The target is a bacterial AAA+ ATPase domain-containing protein.

Target sequence: MSQSNRARVAELLAGLAAGDRTAISEALNLVDDRRPEQREAALELLDELAVRAASPGPSTRQGSHSPYRVGITGAPGAGKSSLLNAMVEQLRESAGGIGIIAVDPSSQRSGGALLGDRMRLSGGARESGVFLRSMAARDRLGGLADATQAGAAVLSSVFEWVFIETVGIGQSECEVAQLVDTLIFVAQPGAGDTLQFMKAGILELPDLFVVNKSDTGPVAERTRSELEATLGLAGSVDDAAWQPPVLLASAQDRQGITGLIEGINAHRAHGRQSGQFEERRRIGRINFAVESLTRRYGEYGIERIGGAQAVSQRLRAPSQRSIFAAVLALGHEIEEAITGR

Starting minibinder: MSEEEREKLEELLEILREILEDVRRGKSIREIYREKITEKFEEMLEEFPSPESEDLVLNVYFRLREIFEGASPEQMEEYLEEAIEYIEKKLS

Here is the predicted structure of the unmutated complex.
Amino acid sequence: MSQSNRARVAELLAGLAAGDRTAISEALNLVDDRRPEQREAALELLDELAVRAASPGPSTRQGSHSPYRVGITGAPGAGKSSLLNAMVEQLRESAGGIGIIAVDPSSQRSGGALLGDRMRLSGGARESGVFLRSMAARDRLGGLADATQAGAAVLSSVFEWVFIETVGIGQSECEVAQLVDTLIFVAQPGAGDTLQFMKAGILELPDLFVVNKSDTGPVAERTRSELEATLGLAGSVDDAAWQPPVLLASAQDRQGITGLIEGINAHRAHGRQSGQFEERRRIGRINFAVESLTRRYGEYGIERIGGAQAVSQRLRAPSQRSIFAAVLALGHEIEEAITGR
Amino acid sequence: MSEEEREKLEELLEILREILEDVRRGKSIREIYREKITEKFEEMLEEFPSPESEDLVLNVYFRLREIFEGASPEQMEEYLEEAIEYIEKKLS
């Protein structure tokens, strides 16, 4: 790392800690940059953010920063964006700032897409406001990392709420599930897609289900009942386990939005009370790494360095580096194994 | 309505009219999304003169993103005409 790059990263970190809008935009541009000469600075930024996130002690002056990530996924046309907007409207006054990543699978541009930012800070505390960034889903950090994952790390360093919403084109629900604390699946009344998602195993991932457009009356209620039956709500096998609720909402009529937010907060509270919150985050990061390597190198490639289980065990060991640096290092090991020394 | 709010709504209206023109000319929905929503509309999301203008602009933005996922050109045209008419009434 050059000394100028180290100074650049230090300046970005200071700006992020201060909630500076320019620093947020520049940090997002850096981690979204495809150019190889930017990679070392991006990794150092992400490593420093990982170190700071791992230091959960009380904040020195204003209390602790405790970011929470919410993913929104579901069938195309189910109303994901409208539901997100309705939630943002209600959270704006009570939240310590809201960061939003709109995943854009159509963008392959170097440097990424920029969004404006609207954030107000007072005395080191975050006031209400919304910052939104559209980011490409893949092909960053040498093709081994998702810019959305890196962007979420940047936004989590600044905002108390971070929402990640897919456009619904080409985005895997598994990929979103790995980077969020709560995953919401949005279903549309009367659509047959529920059975298709069940057959694909997608319905095992969400923590909350929302049947949007509850204003369709009996159709929406039937869809909820069918989904509840499919999920097997007789899941009393473990009383301590989280049981995903199926909620009714109408983004258009702004109905059921408070209940949805209460559901998110209940899931958050459950994770804290059960002690599973940090382990879920660890598992998500490990799964992200294994899937990233498998996507690039295949099952054959991962077997060259011991297979997915061995890689997972290596990633559980304590590290001073971010998961992104770990993925790149493991990728280099695979490349060396394939090509010989 | 403040002058700043008027200017913001006029900016929104201009973008919506450009999108509508592209839809009517038969431009692909994928190209419209990239050029007008991702590259242009999102640039105007930097500052808002009031919470009311922010709510309106964000509502339109999120609605466009939702419609882009599954709408036909005809459905997108209908929404754009409705949104433009609504904003024109607020400016009158």

All structures and changes in binding described here come from computation, and none has been measured.

What happens if the binder takes two edits at once, Glu46Asn/Glu69Asp? Glu46, on its second helix, only grazes target Asp117 and Arg118, while Glu69, on its third, forms a salt bridge with target Lys80 and hydrogen bonds to the backbone of Gly77 and Gly168. Predicted binding is greatly improved, and this design becomes the template for further edits. The binder shifts, with Asn46 hydrogen bonding to target Arg21 and the Leu132 backbone, and Asp69 keeping the glutamate's polar partners. Shorter side chains may allow a better fit, but neither edit can be credited alone.

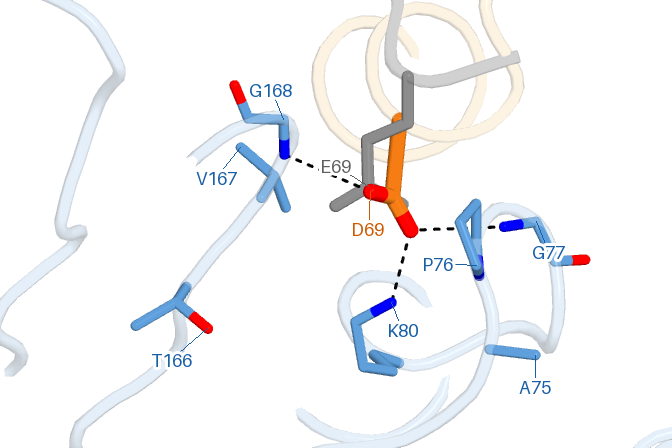
Glu69Asp near target Gly77, Lys80 and Gly168, with the old side chain gray, the new one orange and target residues blue. In every panel, a dashed line is a polar contact in that particular model; some don't hold up in repeat predictions, and the text doesn't count them.

What does Asp69Ser do, given that the aspartate pairs with target Lys80 and bonds to those two glycines? It is predicted to destabilize the complex severely, so the template keeps Asp69. Serine merely brushes target Pro76, Gly77 and Val167, and the salt bridge and hydrogen bonds are gone. A lysine flanked by backbone amides is a natural home for an anion, so this site probably needs a carboxylate.

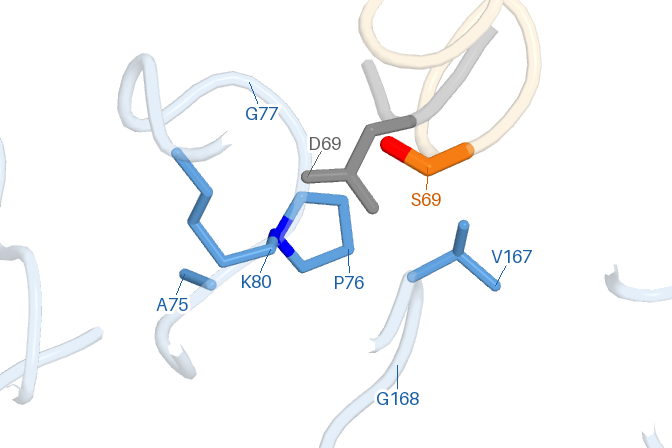
Asp69Ser beside target Pro76, Gly77 and Lys80.

How about Thr38Ala, where the template's second-helix threonine lightly touches target Asp104 and Ser134? Predicted binding improves greatly, making this the template. Alanine touches the same pair just as lightly, but binder Arg34 now meets target Ser106, and binder Glu39 bonds to the backbone of target Arg109. In this template, a smaller residue may help its neighbors settle against that loop.

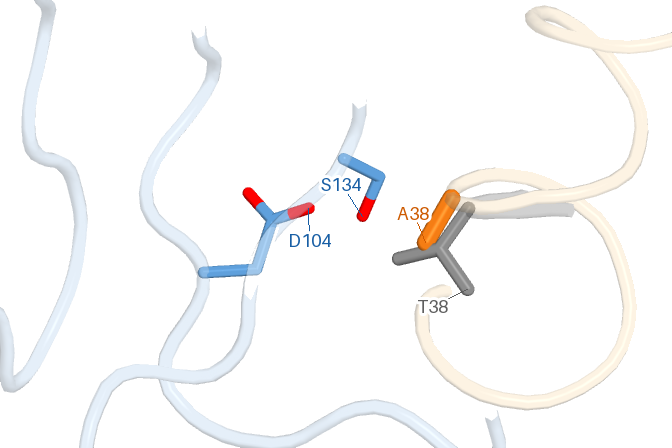
Thr38Ala with target Asp104 and Ser134.

Binder Phe62, on the third helix, rests against target Ser81, Leu84, Asn85 and Ile100, so what follows from Phe62Met? Predicted binding is sharply reduced, and Phe62 stays. Methionine misses Ile100, and binder Glu66 trades its bonds to the backbone of target Lys80 and Ser81 for one to Ser82. The cost may come from how this particular design settles, more than from methionine itself.

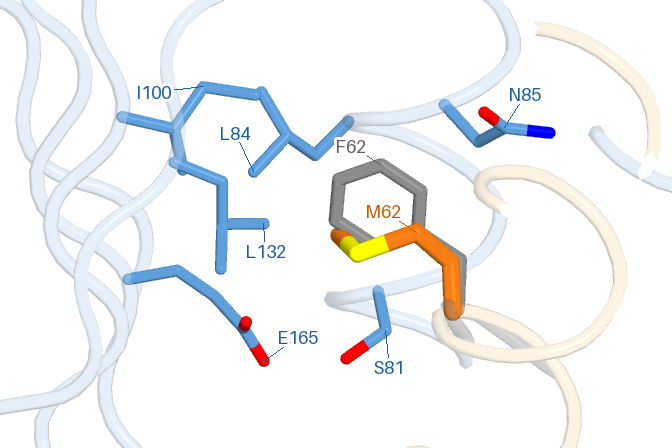
Phe62Met among target Ser81, Leu84, Asn85 and Ile100.

What would you expect from Phe48Ala, at a binder loop residue with no stable target contact in the template? The edit is predicted to stabilize the complex and joins the template. Alanine only skims target Gly124 and Arg126, while binder Glu54 gains contact with target Val130. Removing an idle ring may give the loop room, though the contacts explain little.

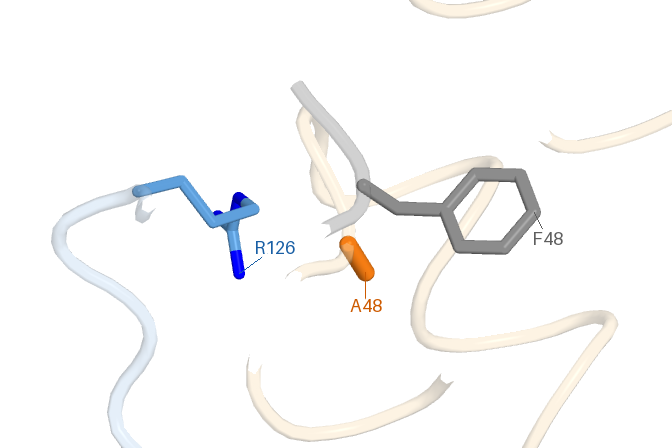
Phe48Ala near target Arg126.

What comes of two histidines, Glu39His/Phe62His? Binder Glu39, on the second helix, forms a salt bridge with target Arg109, and Phe62 still reaches target Leu84 and Ile100. The pair is predicted to destabilize the complex strongly and is dropped. His39 hydrogen bonds to target Ser107, Gln108 and Arg109 but has no salt bridge; His62 bonds to target Asn85 and Glu165 but loses Ile100. The new bonds probably fail to repay the lost charge pairing and nonpolar contact, although the two edits cannot be judged separately.

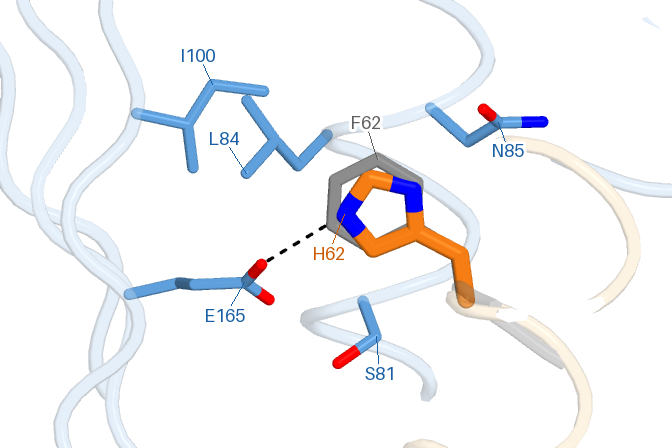
Phe62His with target Leu84, Asn85, Ile100 and Glu165.

How does Arg65Lys fare on the third helix? The arginine forms salt bridges with target Asp104 and Glu165 and hydrogen bonds to the backbone of Val103 and Glu165. Predicted binding is reduced, so the template retains Arg65. Lysine holds the Glu165 bridge but loses Asp104 and the backbone bonds. Charge alone seems insufficient here, since arginine's broad guanidinium group can serve more partners than a single amine.

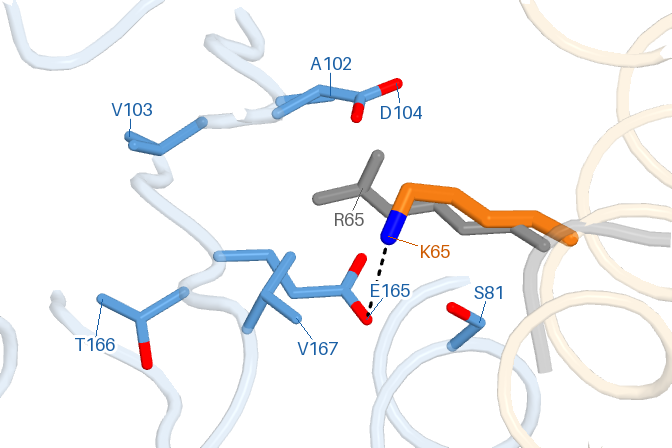
Arg65Lys beside target Val103, Asp104 and Glu165.

What if Glu54Gln neutralizes a third-helix residue that pairs with target Arg92 and Arg126? Predicted binding is essentially unchanged, and the template stands. Glutamine hydrogen bonds to target Arg92 and the Ser128 backbone. The salt bridges may be worth little overall, as often happens when water competes for the charges.

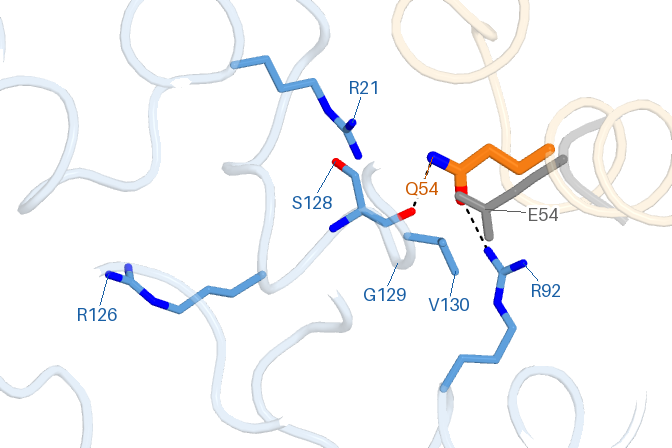
Glu54Gln with target Arg92, Arg126 and Ser128.

And Glu43Asp, which shortens a second-helix side chain lying against target Met119? The complex is predicted to be about as stable as before, so Glu43 remains. Aspartate exchanges that contact for a salt bridge with target Arg118, apparently an even trade.

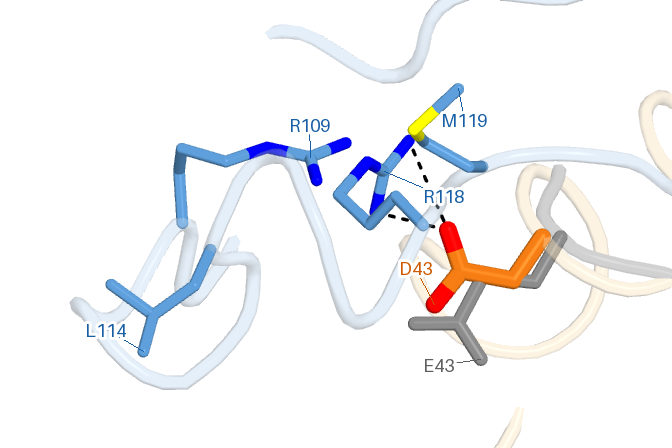
Glu43Asp near target Arg118 and Met119.

Where does Arg34Lys lead, when this second-helix arginine leans on target Ser106 and Gln108? Predicted binding holds steady, and the edit is not kept. Lysine leans on the same residues. With no salt bridge or hydrogen bond to preserve, either long, positive side chain seems to serve.

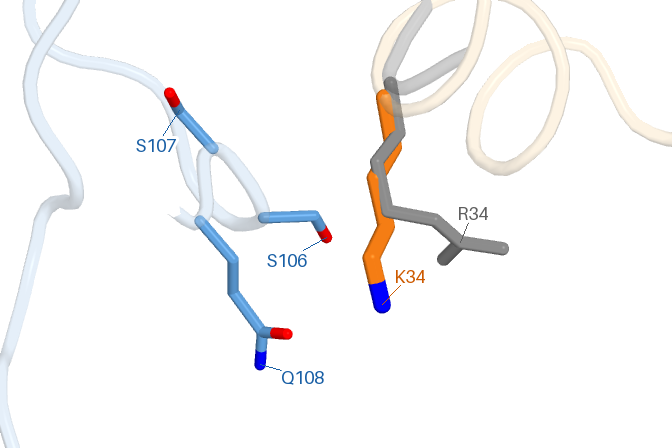
Arg34Lys alongside target Ser106, Ser107 and Gln108.

What happens when Glu43Ala removes most of the side chain that touches target Met119? There is no appreciable change in predicted binding, and the template is retained. Alanine makes no lasting contact with the target. Since glutamate, aspartate and alanine all fare alike, this position probably contributes little.

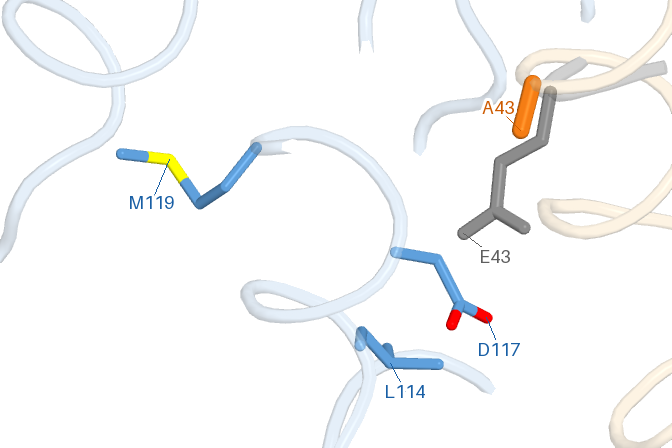
Glu43Ala near target Leu114, Asp117 and Met119.

What does a hydroxyl do in Ala38Ser, where the alanine just brushes target Ser107 and Ser134? It leaves predicted binding about the same, so Ala38 stays. Ser38 gains a backbone-mediated hydrogen bond with target Ser134, which may do no more than replace a bond to water.

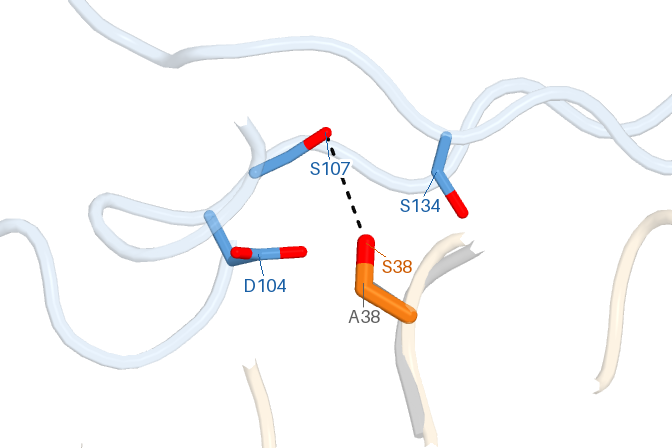
Ala38Ser with target Asp104, Ser107 and Ser134.

How does the complex respond to Glu54Leu, which puts a hydrocarbon in place of the partner of target Arg92 and Arg126? Its predicted stability hardly moves, and the template keeps Glu54. Leucine lies against target Ser128 and Val130 with no salt bridges. Together with the glutamine design, this suggests that the charge here is dispensable.

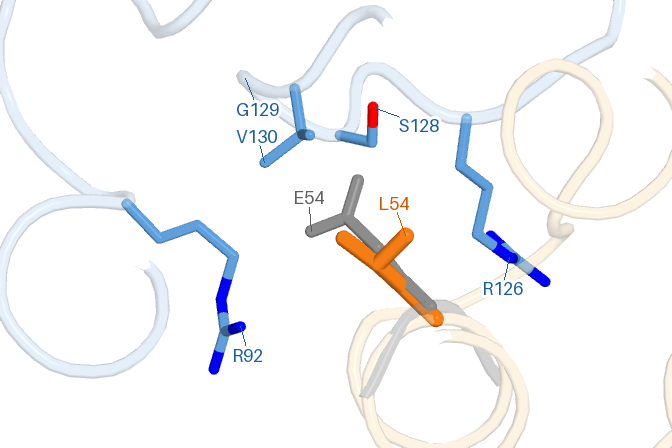
Glu54Leu among target Arg92, Arg126, Ser128 and Val130.

Binder Leu45, on the second helix, sits against target Leu132, so what will Leu45Val do? Predicted binding is improved, and this design becomes the template. Valine touches the same leucine, so the contacts do not explain the gain. A more compact nonpolar side chain may simply fit the space better.

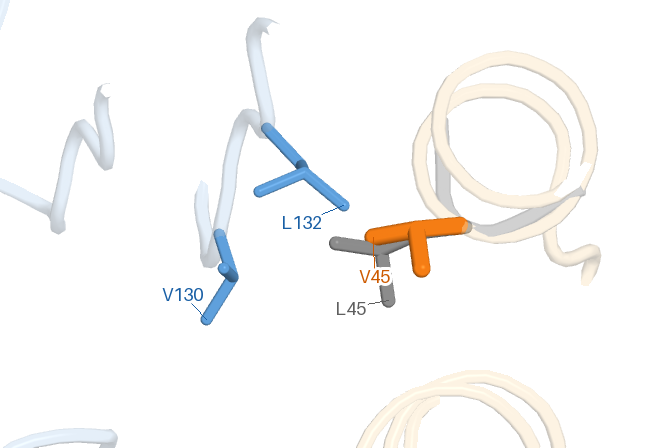
Leu45Val beside target Val130 and Leu132.

What about Glu42Gln, a turn away, where the glutamate forms salt bridges with target Arg109 and Arg133? Predicted binding is effectively unchanged, and Glu42 is kept. Glutamine gives up the bridges but still rests on target Arg133 and bonds to the Ser134 backbone. Shape and hydrogen bonding may count for more here than charge.

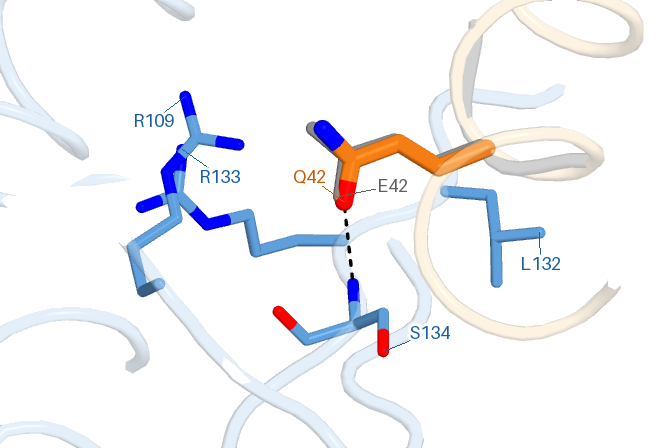
Glu42Gln with target Arg109, Arg133 and Ser134.

What does Phe62Met do in the present template, where the ring still contacts target Ser81, Leu84, Asn85 and Ile100? This time predicted binding is about level, and the template stays as it is. Methionine keeps all those partners, including Ile100, which it missed before. The template has since acquired Ala48 and Val45, so the edit's effect appears to depend on its setting, perhaps on whether the side chain can reach Ile100.

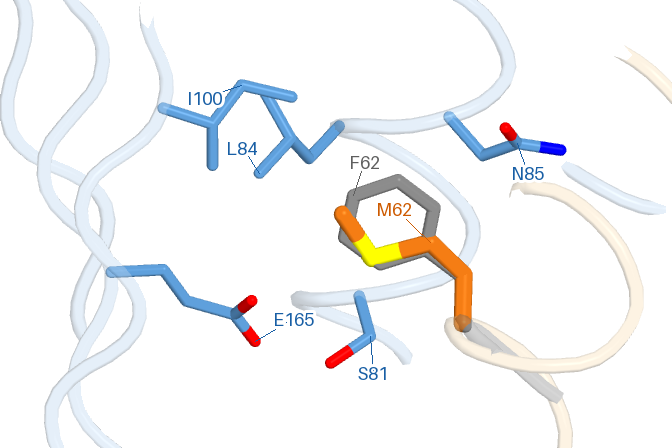
Phe62Met surrounded by target Ser81, Leu84, Asn85 and Ile100.

What if Ala38Thr restores the starting residue, replacing an alanine in faint contact with target Ser107 and Ser134? Predicted binding is much the same, and the template keeps alanine. Threonine grazes those residues along with target Asp104 and Gln108, while binder Glu39 loses its bond to the backbone of target Arg109. Alanine's large earlier advantage thus seems tied to the earlier template, for reasons the contacts leave unclear.

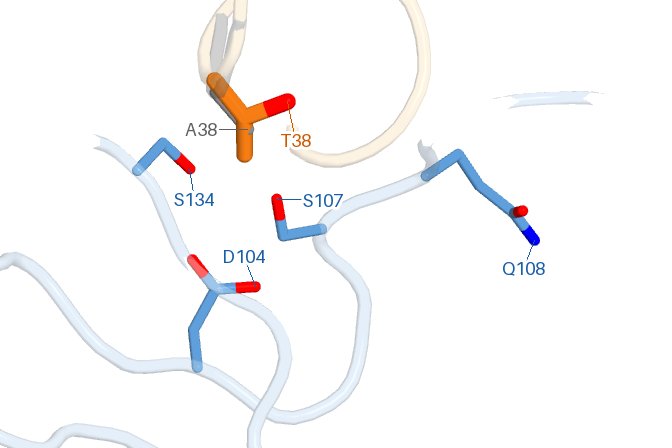
Ala38Thr near target Asp104, Ser107, Gln108 and Ser134.

The best design carries Thr38Ala/Leu45Val/Glu46Asn/Phe48Ala/Glu69Asp, and its predicted binding is greatly improved over the start, with a confidently modelled interface.

Final sequence: MSEEEREKLEELLEILREILEDVRRGKSIREIYREKIAEKFEEMVNEAPSPESEDLVLNVYFRLREIFDGASPEQMEEYLEEAIEYIEKKLS

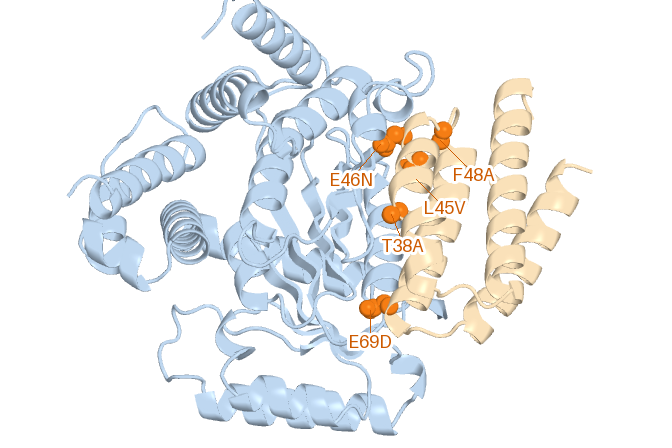
The whole final complex, with the target pale blue, the binder pale orange and side chains that differ from the start as orange spheres.

So what does this target want from a binder? On the third helix, the predictions favor a carboxylate at position 69 for target Lys80 and the nearby glycines, an arginine at 65 spanning target Asp104 and Glu165, and a large nonpolar residue at 62 that reaches target Ile100, most dependably phenylalanine. On the second helix and the loop after it, they favor a compact valine at 45 against target Leu132 and alanine over phenylalanine at 48. Binder Asn46 bonds to the target's backbone, though its predicted benefit is seen only together with Asp69, and alanine at 38 helps in only one setting.

Binder positions 34, 42, 43 and 54 tolerate the replacements tried, even where salt bridges vanish. The predictions argue against serine at 69, lysine at 65 and the pair of histidines at 39 and 62, and they call for caution with any edit that pulls position 62 away from target Ile100.